Scientist: The target is a galectin from the fish group Clupeocephala: MYRQATECEKELKEKEIELPKLRAEELTIPYKTVINGGLHPGKNIVISGVVNPSANRLTFNLRYRSGIAFHYNPRFDENVVVRNTNQMERWGPEERFGGLPFQRGQPFQVTISCNPHHYNVFVNGQQAHTYKHRYTQLNDIDILEITGDLQLTLVQA

The starting design is a 67-residue minibinder: MSDSDRPPTEEGLREIARLLEEVVPKIKDPKLAERAIKGVGNLIAHDLPFSVILHQIAFYREMAERE

This is the structural model for those sequences.
């Protein structure tokens, strides 16, 4: 389902805007998909799933041809989310502050919001982390990759 | 870019309120109910698209069903 909810939305579903359904389907881990046209400021990526009951780590990567522009890595074994960038097979300095907003066995929804100079990551609607762009050619970042100890229920890239 | 790829209009905000009035009373855990309201409010305050806010409301509806 899709629709509109603006001034030009008359038949709009203002009256009939339906909530999207979350469902388990053929979204298997490891998961890779194209971000059409790459990233740009204003692009939002939504990922819903359930953390495995015995999870150690989850990984959400925004990739380009030769690296990972944004590595977002919840670690239950270390009680931290590690964020980093890999350029030409080299990792930069890790960012580890800001806590771990995921819980083993629990459903989650992550929104990665691409802004002009940073990413905002929201988990279950709460702003969890920010991450300044290190790889700044946003249009080149055209792959979403998800791996680790989770099941996916929705990916909107 | 569709209209749902933009922050909600005034009409969209009224619809969000209506949806929250439908979903929040189904949440038994008062901490989860508070997080649902705050979470949607946070997304609005950060000018996230209407479609993203709808996904967040759907998420809380699912969590209420798992209670």
């Amino acid at each position: 389902m899709y629709r509109q909810a603006t001034e030009c939305e008359k038949e709009l579903k203002e009256k009939e805007i339906e909530l999207p359904k979350l469902r388990a389907e053929e979204l298997t881990i490891p998961y890779k998909t194209v971000i059409n046209g790459g990233l740009h400021p204003g692009k939002n990526i939504v990922i819903s799933g359930v953390v495995n009951p015995s999870a150690n780590r989850l990984t959400f990567n925004l990739r380009y041809r030769s690296g990972i522009a944004f590595h977002y890595n919840p670690r239950f074994d270390e009680n931290v989310v590690v964020r980093n960038t890999n350029q030409m097979e080299r990792w930069g300095p890790e960012e580890r502050f800001g806590g771990l907003p995921f819980q083993r066995g629990q459903p989650f929804q992550v929104t990665i919001s691409c802004n002009p100079h940073h990413y905002n990551v929201f988990v279950n609607g709460q702003q969890a982390h920010t991450y300044k762009h290190r790889y700044t050619q946003l249009n080149d970042i055209d792959i979403l990759e998800i791996t680790g100890d989770l099941q996916l229920t929705l990916v909107q890239a | 870019m569709s209209d749902s790829d933009r922050p909600p209009t005034e009409e969209g905000l009224r619809e969000i309120a209506r949806l929250l009035e439908e979903v929040v009373p189904k949440i038994k855990d008062p901490k989860l109910a508070e997080r649902a309201i705050k979470g949607v409010g946070n997304l609005i305050a950060h000018d996230l698209p209407f479609s993203v806010i709808l996904h967040q409301i759907a998420f809380y509806r699912e969590m209420a069903e798992r209670e």

Where does it sit?

Colleague: All structures and outcomes here are computed rather than measured. Binder helix 3 lies across the target's strands, with Val52 against target Asn44, Val46 and Thr111, and Phe59 against target Pro107, Phe108, Gln109 and Asn124. Binder helix 2 meets target Phe122 and the stretch from Gly125 to Gln127.

Scientist: With that design as the reference, what do p.Asp3Gln, p.Leu43Val and p.Val52Ala do?

Colleague: They are predicted to weaken binding greatly, leaving no reliable pose. Binder loop residue Asp3 has no stable contact to lose, but Leu43 in helix 2 covers target Phe122 and Gly125. Shortening both it and binder Val52 plausibly removes useful hydrophobic packing.

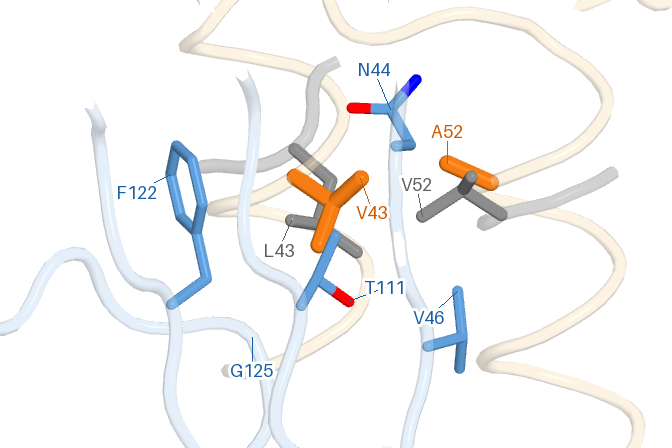
Mutations p.Val52Ala and p.Leu43Val, old side chains gray and new orange, with target Asn44, Val46, Thr111, Phe122 and Gly125 in blue. These views use one predicted model apiece and draw its polar contacts as dashes; the text follows the consensus of the predictions, so the two can differ.

Scientist: What about p.Leu43Lys with p.Phe59Tyr?

Colleague: That trial is far inferior by the score, and the binder cannot be placed confidently. Lysine would bring charge beside target Phe122, while tyrosine adds a hydroxyl to a closely surrounded ring. Either could be costly.

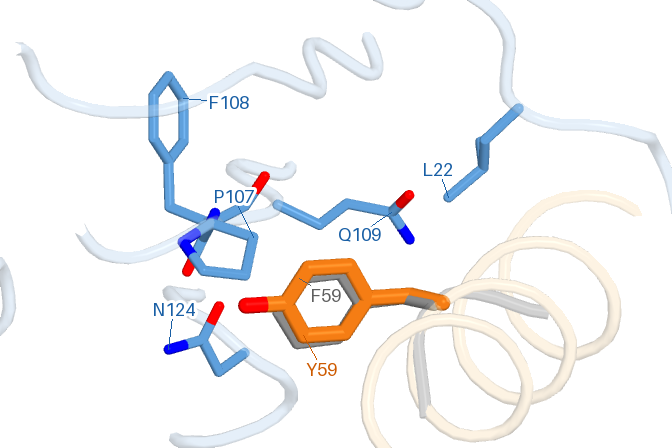
Mutation p.Phe59Tyr overlaid on the reference pose, with target Pro107, Phe108, Gln109 and Asn124.

Scientist: And p.Leu43Gln with p.Gln56Ala?

Colleague: The pair is predicted to strengthen binding greatly and enters the reference. Binder Gln43 keeps leucine's contacts. In helix 3, Ala56 gives up glutamine's packing on target Asn124 and Gly125 and its hydrogen bond to the latter, while its own backbone bonds to target Gln109. Binder Asn42 gains a hydrogen bond to the target Gln127 backbone, and binder His55 to target Gln156. The helices may settle better, but neither mutation can take sole credit.

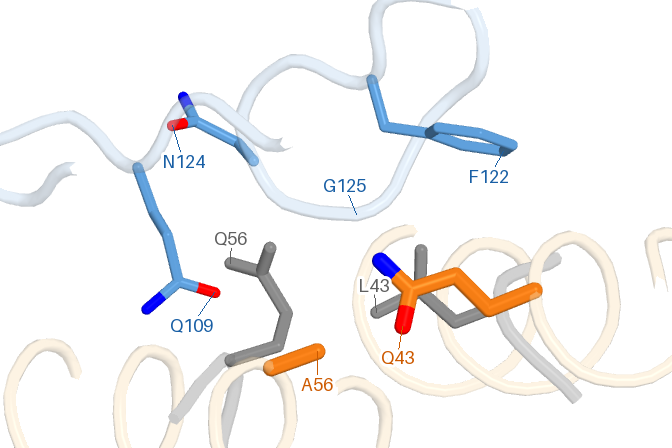
Mutations p.Gln56Ala and p.Leu43Gln, with target Gln109, Phe122, Asn124 and Gly125.

Scientist: How do p.Leu54Phe and p.Arg66Ala fare?

Colleague: They are computed to be strongly unfavorable. In the reference's helix 3, Leu54 touches target Ile17 and Arg66 touches target Pro107. Neither replacement holds a contact, and the binder shifts, losing its bond to the target Gln127 backbone.

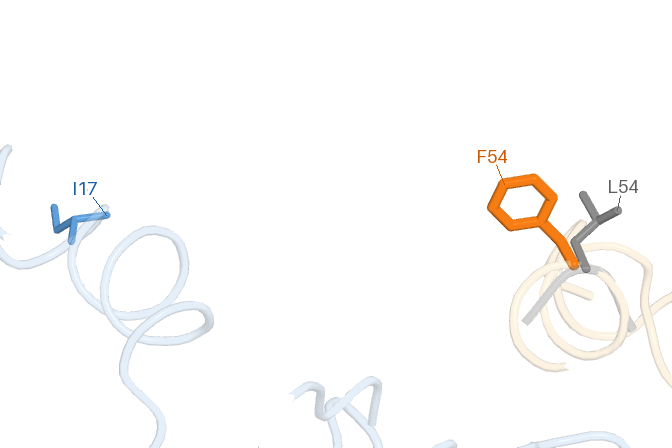
Mutation p.Leu54Phe, with target Ile17.

Scientist: What happens with p.Asp5Glu and p.His55Leu?

Colleague: This design is superior by the score and becomes the reference. In the binder's opening loop, Glu5 touches and hydrogen-bonds to target His40, which the shorter aspartate may struggle to reach. In helix 3, Leu55 retains contact with target Pro20 and Val46 and the backbone bond to target Gln109. Histidine's contacts with target Leu154 and Gln156 disappear, so they seem dispensable.

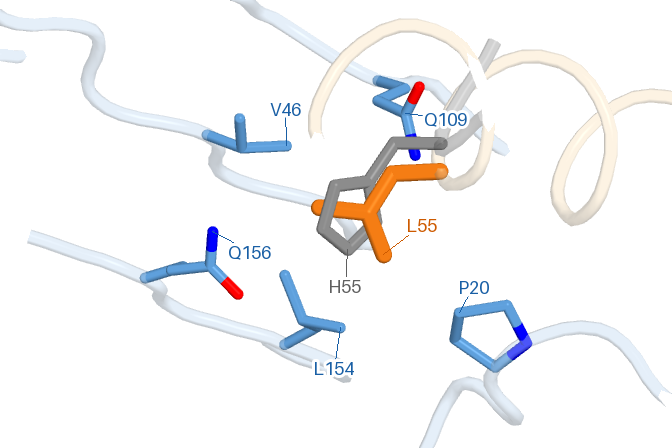
Mutation p.His55Leu, with target Pro20, Val46, Gln109, Leu154 and Gln156.

Scientist: And p.Phe50Leu, p.Leu54Phe and p.Glu62Arg, all in helix 3?

Colleague: Binding is predicted to weaken sharply, with no dependable pose. In the reference, Phe50 has no lasting target contact, Leu54 grazes target Leu19 and Pro20, and Glu62 rests on target Leu22. Phenylalanine at 54 again accompanies a large loss, though the charge reversal or altered packing within the binder could also matter.

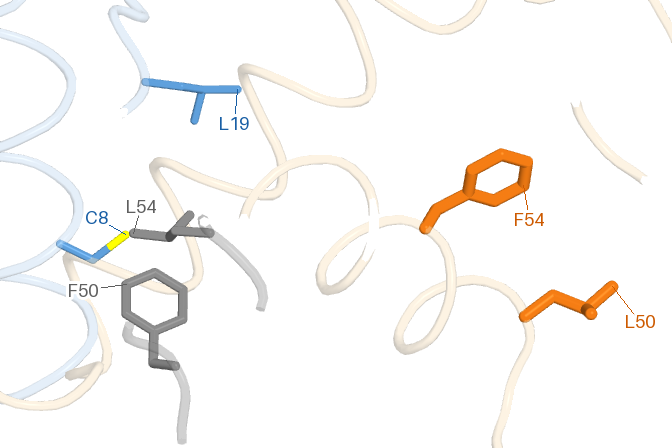
Mutations p.Phe50Leu and p.Leu54Phe overlaid on the reference pose, with target Cys8 and Leu19.

Scientist: What of p.Arg6Asn, p.His46Asn and p.Arg61Tyr?

Colleague: Together they are computed to be very unfavorable. In helix 2, Asn46 still touches target Phe122 but lacks histidine's hydrogen bond to target Gln127, perhaps for want of reach. In helix 3, Tyr61 loses arginine's contact with target Leu19. Binder loop position 6 stays unengaged, and the pose moves.

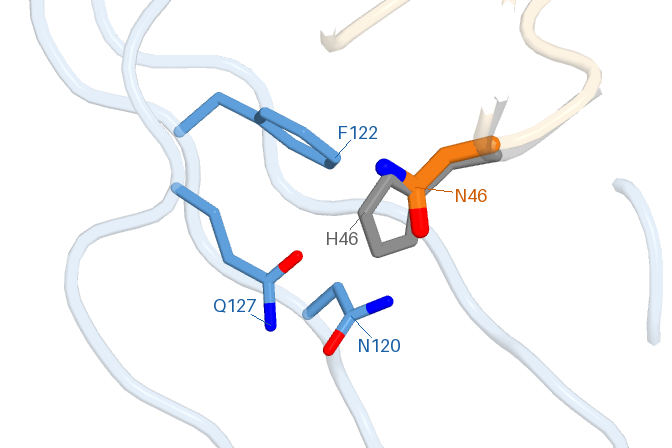
Mutation p.His46Asn, with target Asn120, Phe122 and Gln127.

Scientist: How does p.Glu5Tyr with p.Glu62Trp compare?

Colleague: It is inferior by the score. Binder Trp62 keeps target Leu22 and adds target Val50, Pro107 and Thr153. However, binder Tyr5 loses target His40, and the shifted pose drops the bond to the target Gln127 backbone. Broader packing apparently fails to compensate.

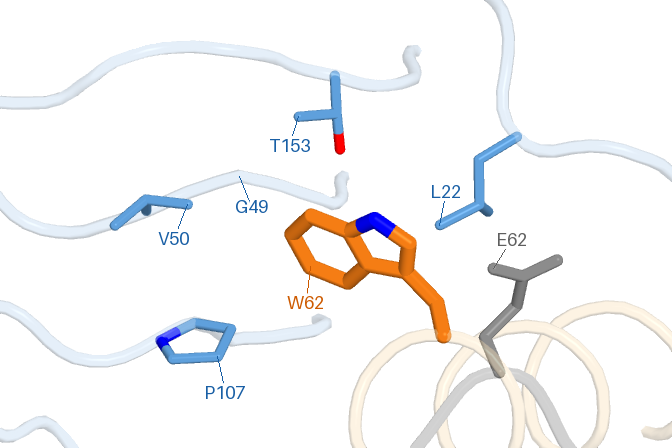
Mutation p.Glu62Trp, with target Leu22, Val50, Pro107 and Thr153.

Scientist: And p.Lys38Arg with p.Gln43Leu, in helix 2?

Colleague: The trial is about level by the score, so the reference stays. Either residue at binder position 38 only brushes target Gln126. In the reference, Gln43 touches target Phe122 and hydrogen-bonds to the target Gly125 backbone. Leucine packs against both, while binder Asn42 moves its bond from target Gln127 to Gly125, possibly an even trade.

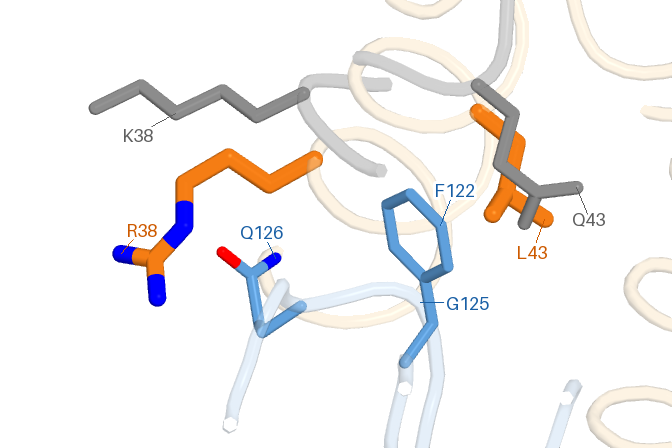
Mutations p.Gln43Leu and p.Lys38Arg, with target Phe122, Gly125 and Gln126.

Scientist: What do p.Leu48Ser, p.Val52His and p.Leu55Glu do?

Colleague: They are predicted to weaken binding greatly, and no convincing pose emerges. In the reference, loop residue Leu48 covers target Phe122, while binder Val52 and Leu55 meet target Val46. Polar or charged replacements probably suit these hydrophobic surfaces poorly, since burying them strips away water.

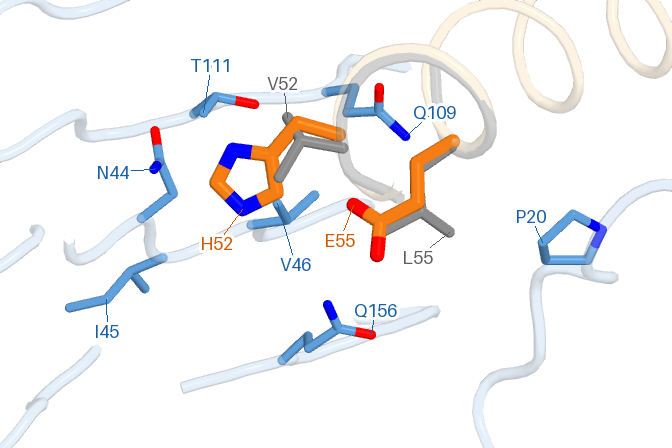
Mutations p.Leu55Glu and p.Val52His overlaid on the reference pose, with target Pro20, Asn44, Val46 and Gln109.

Scientist: How about p.Leu54Lys with p.Phe59Tyr?

Colleague: This is computed to be highly unfavorable, and placement is uncertain. Tyrosine at binder position 59 again accompanies a lost pose, suggesting that its hydroxyl fits badly near target Pro107 and Phe108. Still, the lysine near target Leu19 may contribute.

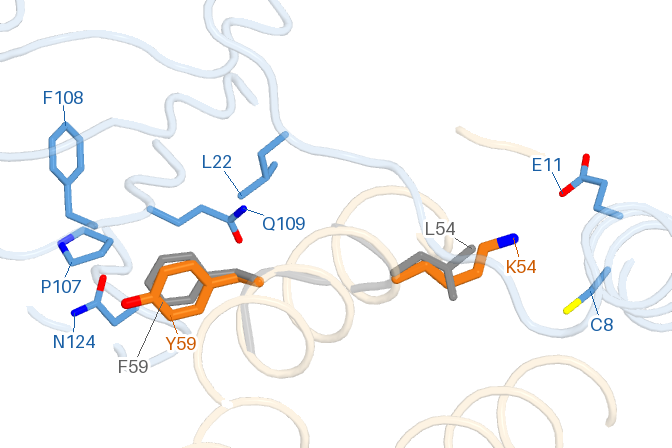
Mutations p.Phe59Tyr and p.Leu54Lys overlaid on the reference pose, with target Glu11, Pro107, Phe108, Gln109 and Asn124.

Scientist: And p.Asn42Gln, p.His46Ser and p.Ala58Met?

Colleague: They are far inferior by the score. The binder adopts a different pose, where none of these residues holds a contact. Helix 2 loses their hydrogen bonds to target Gln127 and histidine's packing on target Phe122. In helix 3, methionine may be too large where Ala58 meets target Pro20.

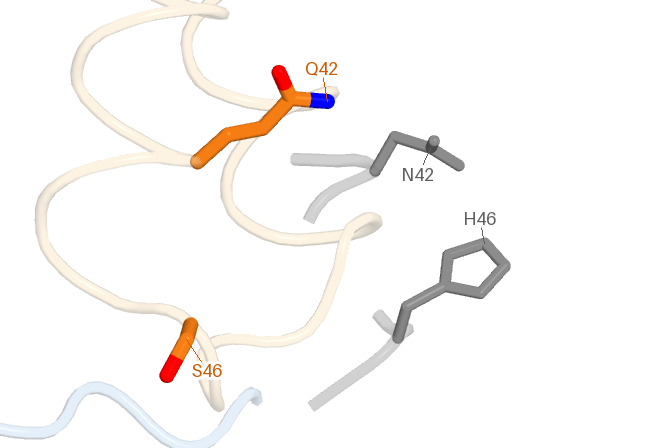
Mutations p.Asn42Gln and p.His46Ser, with the old binder overlaid on the new pose and no target residue near enough to draw.

Scientist: What comes of p.Arg6Pro and p.Gly39Thr?

Colleague: They are computed to be roughly neutral and are not kept. In helix 2, Gly39 only skims the target, whereas Thr39 touches target Gly125 and hydrogen-bonds to target Gln126 and the Asn124 backbone. Binder Pro6 and Thr9 pick up target Ala5 and Glu9, respectively. But the pose shifts, and binder Arg35, Asn42 and Gln43 lose contacts, perhaps cancelling the gains.

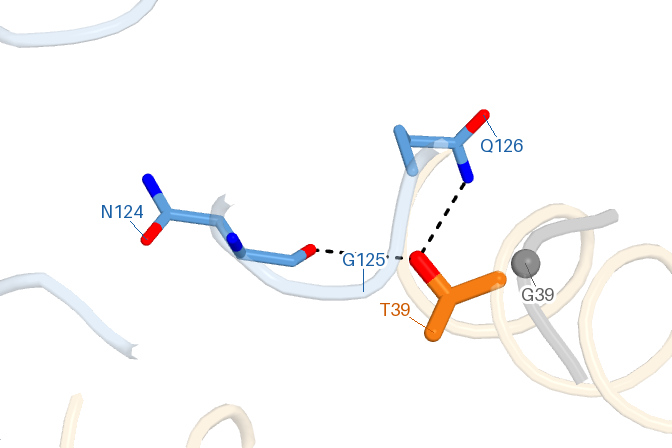
Mutation p.Gly39Thr, with target Asn124, Gly125 and Gln126.

Scientist: And the loop mutations p.Pro7Leu and p.Leu48Met?

Colleague: Binding is predicted to weaken. Binder Met48 keeps target Phe122 and adds Thr111, but the pose moves, costing the target Gln127 backbone bond and binder Tyr60's packing on target Asn124. Binder position 7 has no stable contact either way, though removing proline could loosen its loop.

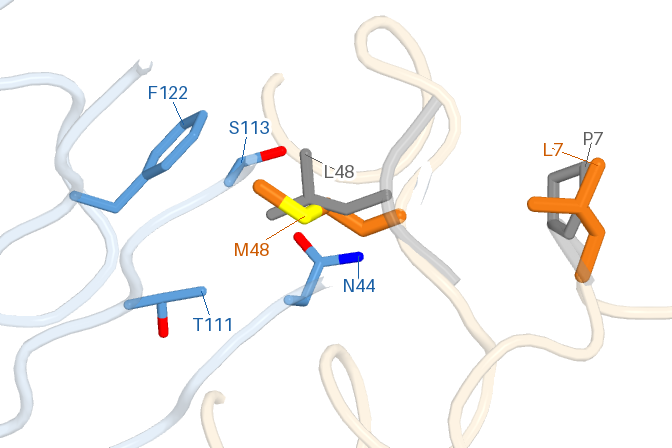
Mutations p.Leu48Met and p.Pro7Leu, with target Asn44, Thr111, Ser113 and Phe122.

Scientist: What about p.Ser2Val and p.Pro49Arg, also in loops?

Colleague: They are computed to be strongly unfavorable, without a trustworthy pose. In the reference, Ser2 is unengaged, while Pro49 rests against target Asn44. A long, charged arginine might disrupt that fit or the turn into helix 3.

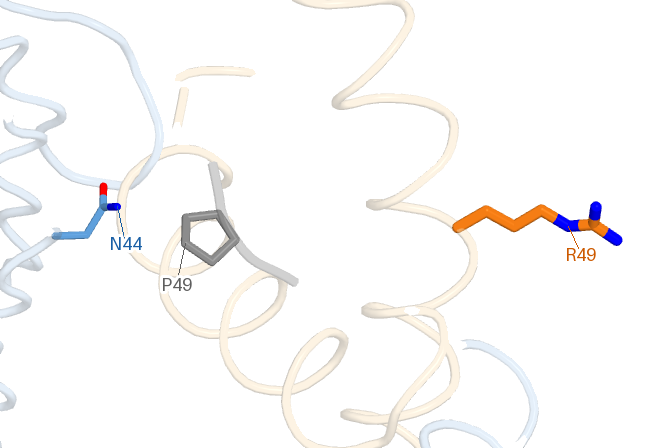
Mutation p.Pro49Arg overlaid on the reference pose, with target Asn44.

Scientist: How do p.Asn42Ser, p.Ala56Gln and p.Glu67Gln fare?

Colleague: They are predicted to strengthen binding and enter the reference. Binder Ser42 hydrogen-bonds to the backbone of target Gly125 as well as Gln127. Restored Gln56 again packs against target Asn124 and Gly125 and bonds to the latter's backbone. Binder position 67, at the chain's end, stays unengaged. As the pose shifts, binder Val52 regains target Thr111, while binder Arg35, Gln43 and Arg66 lose contacts. The smaller serine may help Gln56 fit, but no trial isolates that.

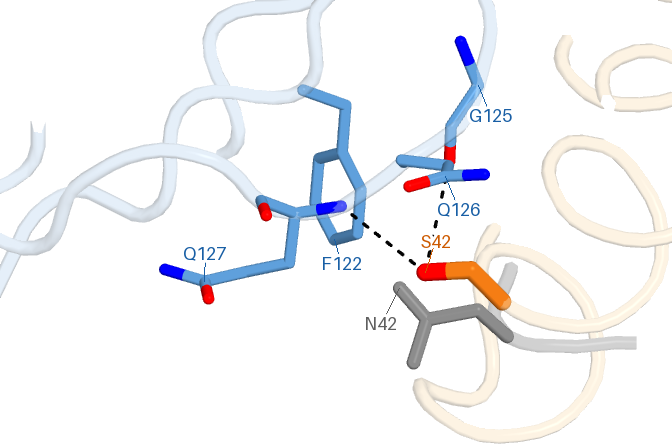
Mutation p.Asn42Ser, with target Phe122, Gly125, Gln126 and Gln127.

Scientist: Which design is best overall?

Colleague: That one, which is far superior to the start by the score and has a confidently predicted interface. It carries p.Asp5Glu, p.Asn42Ser, p.Leu43Gln, p.His55Leu and p.Glu67Gln: MSDSERPPTEEGLREIARLLEEVVPKIKDPKLAERAIKGVGSQIAHDLPFSVILLQIAFYREMAERQ

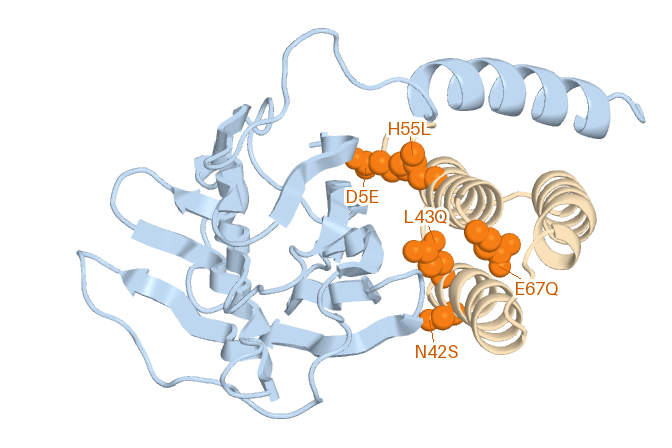
The final complex, target pale blue and binder pale orange, with side chains that differ from the start as orange spheres.

Scientist: So what does this target want from a binder?

Colleague: Because the mutations come in groups, single-position preferences are inferences. The predictions favor a hydrophobic center: binder Leu48 on target Phe122, Pro49 on target Asn44, Val52 and Leu55 on target Val46, and Phe59 on target Pro107 and Phe108.

Around it they favor polar groups, with binder Ser42, Gln56 and Tyr60 bonding to the target backbone between Asn124 and Gln127, His46 beside target Phe122 and Gln127, and Glu5 reaching target His40. Binder position 43 seems to accept glutamine or leucine.

They argue against shrinking the central side chains or making them charged, against tyrosine at binder position 59, and against extra bulk at 54 or 58. New contacts at the edge appear to offer little when they displace existing ones.